The target is a nucleotidyltransferase domain-containing protein from Bacteroidota, possibly just one domain of it.

Target sequence: MENTLNSLISSLKLLSNNKCYLFGSIIDENRNLKNDIDILILYKNENEPKIIREKLDQILILFPIHIIFLTYEEEDELNFIQRVNAVLI

Starting nanobody, numbered sequentially along the chain: EVQLVESGGGLVQPGGSLRLSCAASGYTYILPRMGWYRQAPGKGREFVAAIRITGKTEYADSVKGRFTISRDNSKNTVYLQMNSLRAEDTAVYYCAASNGGYDEPDYWGQGTQVTVSS

Backbone model:
């Protein structure tokens, strides 16, 4: 988990055009045995989610990582980040 | 563990109407995109319509003006209103959902048969 999380965070920081957030159980103080890593990635262009998944492919096939993609416009309307207390990477 | 369950398929005459429904369960947060694909016998699965969580819609050219997609976010349910049905609309209709983007769906339903008698 922690090696995978560190690798994921490092890879996500290379995405210069996308704000990325952690949310869900991984940000709780009491990180238990749950294996899921929940990520929100904001994007603008329709092709970005496919490209991003391809860049993360080696990490995604090893561990159960749940990625939600929202456009910046959708997040402005939904306010999902605040609703789930997501943490900027 | 997201589950998509379709309903509303059946047999209808040309020019008739049907309304498909698809309810999503087992998700924890949100489904940014929900939609419909269809597959006729001996053909590949083709896109029909999709709707984003904000209500933005997308349609295949072959169904524009005849089909209307909508969603009820409080029920996590997507609907496909199919009007002016033609024999070529005969297919198994699959509900689909994605965690984001406009690319390939992450989740699929089991399908519901729509048959338009010729």
């Amino acid at each position: 988990m922690e090696n995978t999380l560190n690798s994921l965070i490092s890879s996500l920081k290379l995405l210069s055009n996308n704000k990325c957030y952690l949310f869900g159980s991984i940000i709780d103080e009491n990180r238990n045995l749950k294996n899921d890593i929940d990520i929100l990635i904001l994007y603008k262009n329709e092709n970005e989610p496919k490209i991003i998944r391809e860049k993360l492919d080696q990490i995604l096939i090893l561990f159960p990582i749940h990625i939600i993609f929202l456009t910046y416009e959708e997040e402005d309307e939904l306010n999902f980040i605040q609703r789930v207390n997501a943490v900027l990477i | 563990e997201v589950q998509l369950v379709e309903s509303g398929g059946g047999l209808v005459q040309p020019g008739g109407s049907l309304r498909l429904s698809c309810a999503a369960s087992g998700y924890t947060y949100i489904l940014p995109r929900m939609g419909w694909y269809r597959q006729a016998p001996g053909k590949g699965r083709e896109f029909v319509a999709a709707i984003r969580i904000t209500g933005k819609t997308e349609y295949a050219d072959s169904v524009k003006g005849r089909f209307t997609i909508s969603r009820d976010n409080s029920k996590n349910t997507v609907y496909l209103q199919m009007n002016s049905l033609r024999a070529e609309d005969t297919a198994v209709y699959y509900c689909a959902a994605s965690n984001g983007g406009y690319d390939e769906p992450d989740y699929w339903g089991q399908g519901t048969q729509v048959t338009v008698s010729s």

Every structure and outcome here is computed, and none has been measured in an assay.

The predicted binding call for P32F, I53T and Y102L together is a large loss. In the reference, initially the starting design, P32 of CDR1 rests on the target's L70, I53 of CDR2 on its L78, and Y102 of CDR3 on its E46. The variant has no reliable modelled pose, so the damage cannot be traced to any one site.

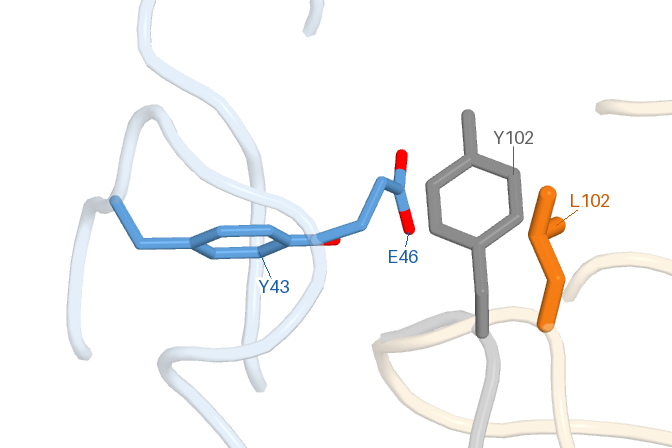
Y102L beside target Y43 and E46, with the old side chain gray, the new one orange and target residues blue. Dashes in these pictures mark polar contacts in a single prediction; the description keeps to bonds found in a majority of the models.

With G101R and D103G in CDR3, predicted binding is far weaker than for the reference. Binder G101 only grazes the target's Y43 and P49, and D103 its K50. No dependable complex emerges, and such light contacts explain little, although moving a glycine could change the loop's shape.

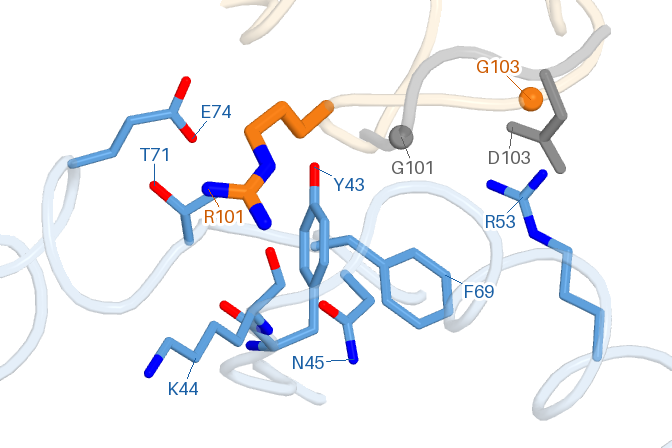
G101R and D103G laid onto the earlier pose, near target Y43, R53 and F69.

The modelled grip of the R52Y, Y102E and D106L variant loosens sharply. In the reference, CDR2's R52 hydrogen-bonds to target Y43 and forms a salt bridge with target E74, while CDR3's D106 pairs with target R53. Both charge pairs are removed, and Y102E puts an acid where the ring met target E46. Any of these could contribute, but the variant's placement is too uncertain to tell.

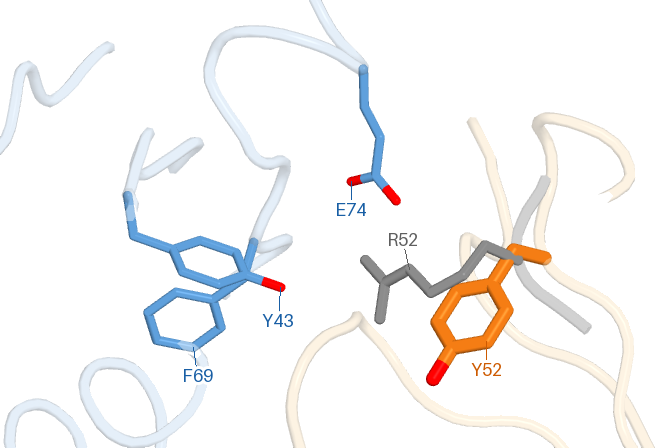
R52Y with target Y43, F69 and E74.

Y29G with Y102K seems to diminish predicted affinity greatly. CDR1's Y29 lies against a hydrophobic patch formed by target F23, F80 and V84, which glycine has no side chain to cover. Lysine at binder position 102 might suit target E46, but there is no trustworthy pose to show such a pairing.

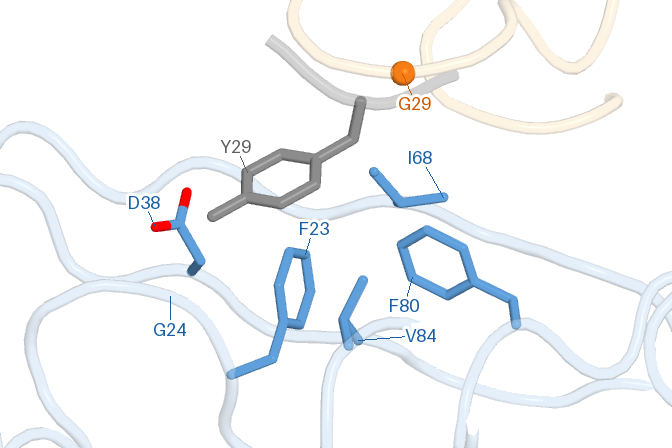
Y29G laid onto the earlier pose, facing target F23, F80 and V84.

The thing to know about G100R with Y107V is that the pair is predicted to weaken the interaction severely. These CDR3 positions make only glancing contact, G100 with target R53 and F69, and Y107 with target H66. The variant finds no settled position. Crowding or repulsion between the new arginine and target R53 is a possible cause.

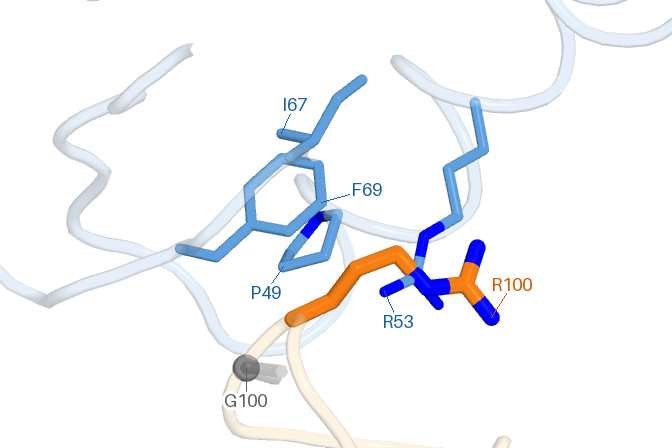
G100R laid onto the earlier pose, near target P49, R53 and F69.

If the binder takes on T54R and D106Y, its engagement with the target will likely be preserved. In CDR2, T54 touches target E74 and E77, whereas arginine lies along E73 and E74 and forms a salt bridge with E77. Binder Y106 gives up the bridge to target R53 and finds no lasting partner. CDR1 also rearranges: Y27 hydrogen-bonds to target H66, Y29 reaches target I68, and I30 leaves target I68 and L70. Gains and losses may cancel, and the reference stays.

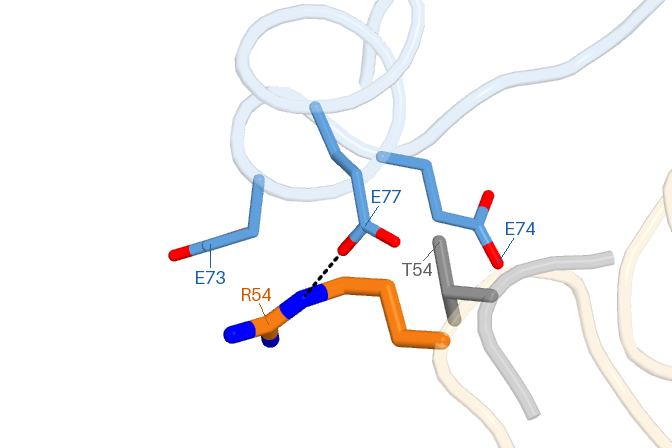
T54R with target E73, E74 and E77.

The predicted binding call for T28I, T54L and E104M is a gain. Leucine at binder position 54 keeps threonine's contacts with target E74 and E77 and extends to L78, while the neighbouring I53 picks up target E74. A larger nonpolar side chain plausibly suits this helical surface, where a leucine adjoins the carbon stems of glutamates. Binder positions 28 and 104 have no persistent contact before or after, though indirect effects remain possible. All three mutations enter the reference.

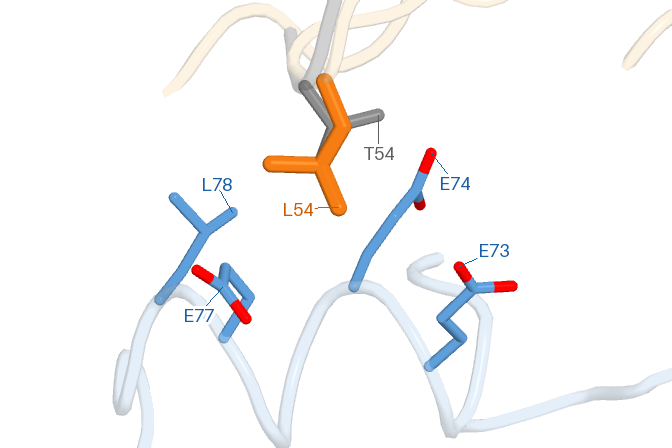
T54L with target E74, E77 and L78.

With P32F and I53L in place, predicted binding is much weaker than for the reference. Binder P32 had met target L70, and I53 target E74 and L78; the variant cannot be placed with confidence. P32F recurs from the first variant, which suggests a poor fit for the large ring, but again position 53 changes with it.

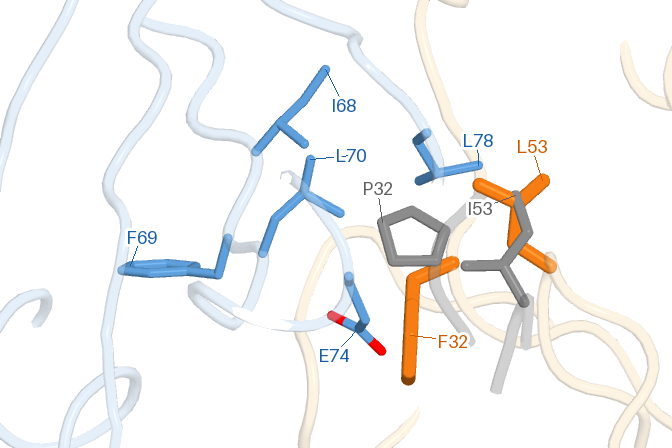
P32F and I53L with target L70, E74 and L78.

The modelled grip of the R33T and I53V variant tightens. Valine keeps isoleucine's contacts with target E74 and L78, and CDR1 position 33 has no regular partner in either form. The differences appear elsewhere: binder P32 adds target I68, R52 hydrogen-bonds to the backbone of target F69, and M104 meets target P49, while Y102 leaves target Y43 and E46. The smaller side chains may let the loops settle differently against the target's strand. Both mutations are carried forward.

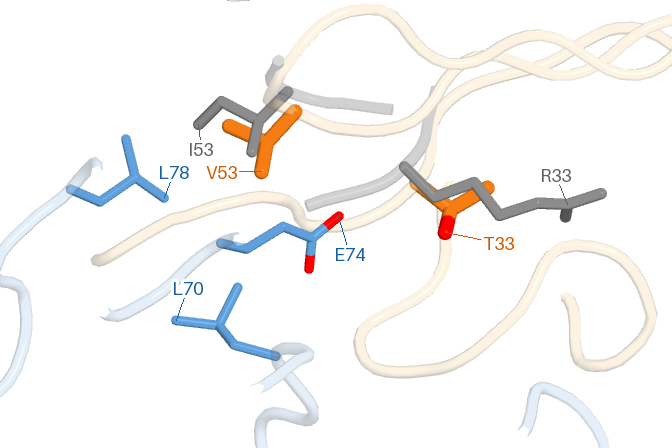
I53V and R33T with target L70, E74 and L78.

R52I with N99F seems to diminish predicted affinity drastically, leaving no credible pose. Isoleucine cannot reproduce the bonds from binder R52 to target Y43, E74 and the F69 backbone. CDR3's N99 had rested against target I68 and bonded backbone to backbone with F69. Phenylalanine could in principle keep that bond, so the lost arginine is the more obvious suspect, though it is not isolated.

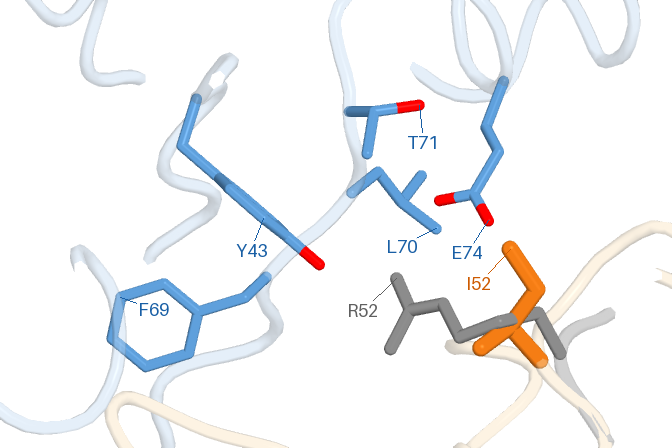
R52I laid onto the earlier pose, near target Y43, F69 and E74.

The thing to know about Y29G, L54H and D106M is that together they greatly weaken the predicted interaction. Binder G29 retains only a trace of contact with target F80. H54 hydrogen-bonds to target E74 but abandons E77 and L78, and M106 touches target R53 without a charge to pair with it. Binder I30 loses target I68, and R52 loses its bond to the F69 backbone while gaining a bridge to target E46. The new polar contacts apparently cannot repay these losses, many of them hydrophobic.

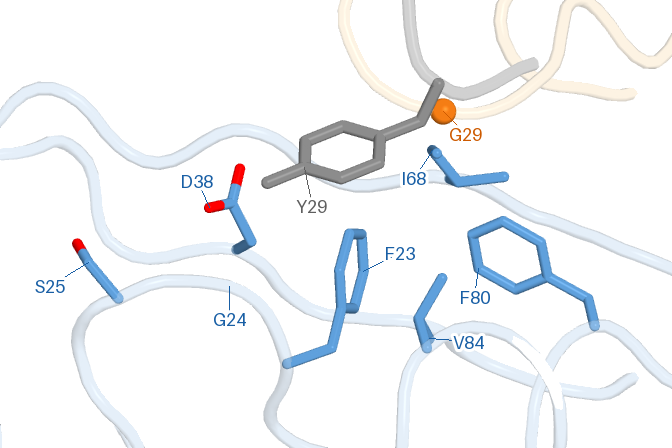
Y29G opposite target F23, F80 and V84.

If the binder takes on R52V and Y102F, its engagement will likely be badly impaired. Valine merely brushes target E74, with all of the arginine's polar bonds gone, and binder M104 comes away from target P49, K50 and R53. Binder position 102 has no consistent contact as either tyrosine or phenylalanine, so the evidence points mainly to R52, whose long, charged side chain links the target's strands to a helix.

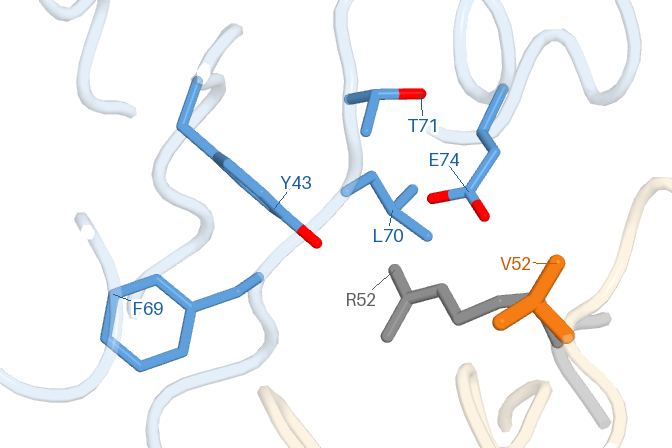
R52V with target Y43, F69 and E74.

The predicted binding call for Y29T, N99D and D103K is essentially no change. Binder T29 keeps target F80 but loses F23 and V84. D99 preserves the contact with target I68 and the backbone bond to F69, and adds a hydrogen bond to target H66, which may offset the smaller hydrophobic footprint. K103 loses the aspartate's faint contact with target K50. An aromatic at binder position 29 is thus dispensable in this combination, but none of these mutations is kept.

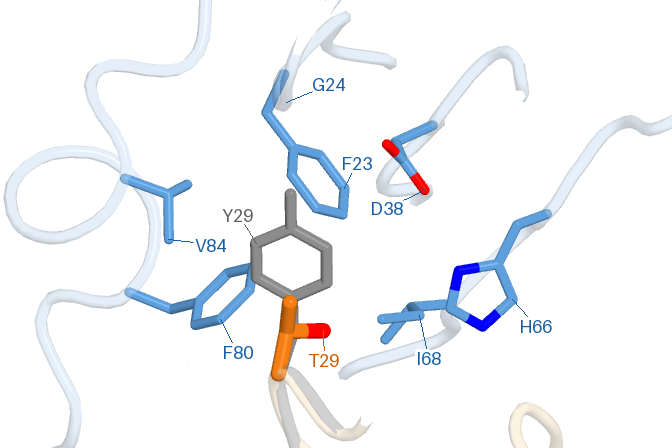
Y29T with target F23, F80 and V84.

With P32V and D106Q in place, predicted binding is far weaker than for the reference. Binder V32 holds target L70 but loses I68, and neutral Q106 scarcely reaches target R53. Binder R52 also loses its bond to the target's F69 backbone, and V53 its contact with target E74. Since the R53 bridge was surrendered without net cost in the T54R and D106Y variant, the proline may matter here, perhaps by fixing the shape of CDR1.

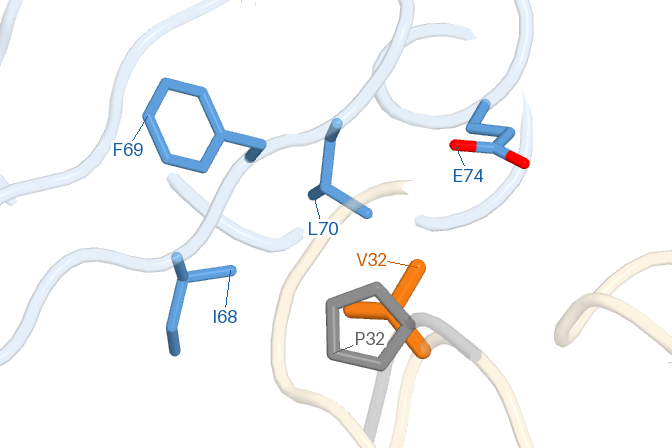
P32V with target I68, F69 and L70.

The modelled grip of the V53L and N99Y variant loosens, though less drastically. Binder L53 keeps target L78 but loses E74, while Y99 retains both target I68 and the backbone bond to F69. An unfavorable approach between binder E58 and target E46 disappears, without rescuing the variant. The contacts explain this result only partly; the added bulk may fit less well.

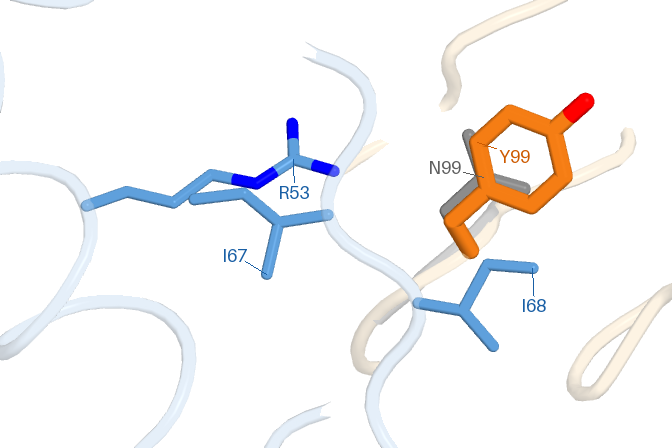
N99Y with target R53, I67 and I68.

P32R, G100S and G101I together seem to diminish predicted affinity steeply, and no convincing pose remains. Arginine brings a charge to where binder P32 sat on hydrophobic target I68 and L70. The CDR3 glycines had lightly touched target P49, with G100 also near R53 and F69, and replacing both may restrict the loop. The individual effects cannot be separated.

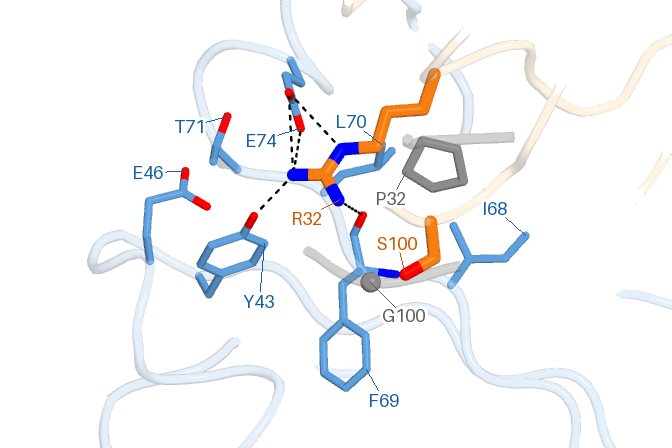
P32R and G100S with target I68, F69 and L70.

The thing to know about Y29W with G101T is that the pair strengthens the predicted interaction. Tryptophan keeps target F23, F80 and V84 and extends to G24, consistent with a broader ring covering more of the patch. Threonine turns glycine's passing touch on target P49 into real packing. Binder E1, in the framework, gains a hydrogen bond to target H66, Y27 gains one to target D38, and M104 reaches target F69, although V53 loses target E74. Either mutation could be responsible, and both are kept.

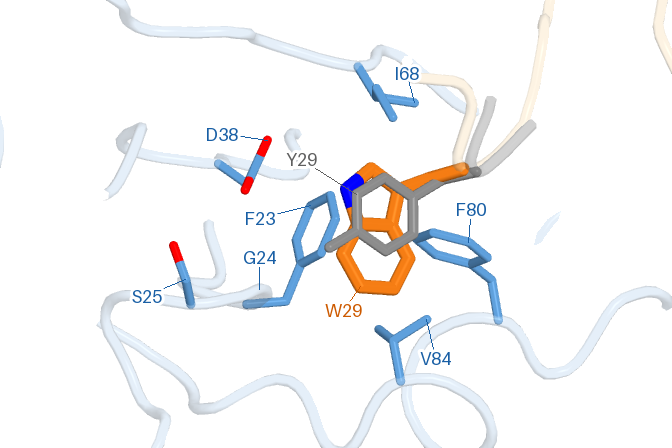
Y29W with target F23, G24, F80 and V84.

This last variant is the best overall, with a confidently modelled interface and far better predicted binding than the start. It carries T28I, Y29W, R33T, I53V, T54L, G101T and E104M.

Final sequence: EVQLVESGGGLVQPGGSLRLSCAASGYIWILPTMGWYRQAPGKGREFVAAIRVLGKTEYADSVKGRFTISRDNSKNTVYLQMNSLRAEDTAVYYCAASNGTYDMPDYWGQGTQVTVSS

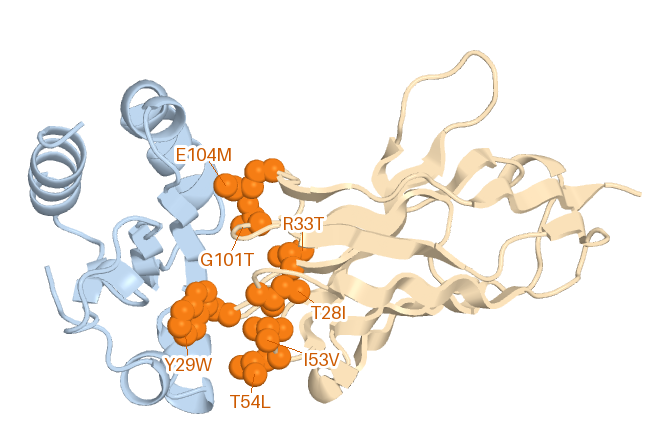
The final complex, with the target pale blue, the binder pale orange and side chains that differ from the start as orange spheres.

The predictions favor a binder that covers the target's hydrophobic surface and anchors itself with polar bonds alongside. In CDR1, that means a broad aromatic at position 29 against target F23, F80 and V84, with I30 on target I68 and F80, and P32 on target I68 and L70. In CDR2, they favor R52 bonding to target Y43, E74 and the F69 backbone, a compact valine at 53 against target L78, and leucine at 54 across target E74, E77 and L78. Binder K56 adds a salt bridge to target E46.

In CDR3, they favor a modest polar residue at 99, asparagine or aspartate, with its backbone bonded to target F69. Glycine stays at 100, threonine at 101 meets target P49, and methionine at 104 spans target P49, K50, R53 and F69. Binder D106 pairs with target R53 and is worth keeping, although one variant tolerates its loss.

The predictions argue against replacing binder R52, P32 or G100, and against glycine at 29, leucine or threonine at 53, aromatics at 99, and arginine or isoleucine at 101. Every variant with one of these changes fares worse, but each also carries other mutations, so the warnings are strongest where they recur, at R52 and P32.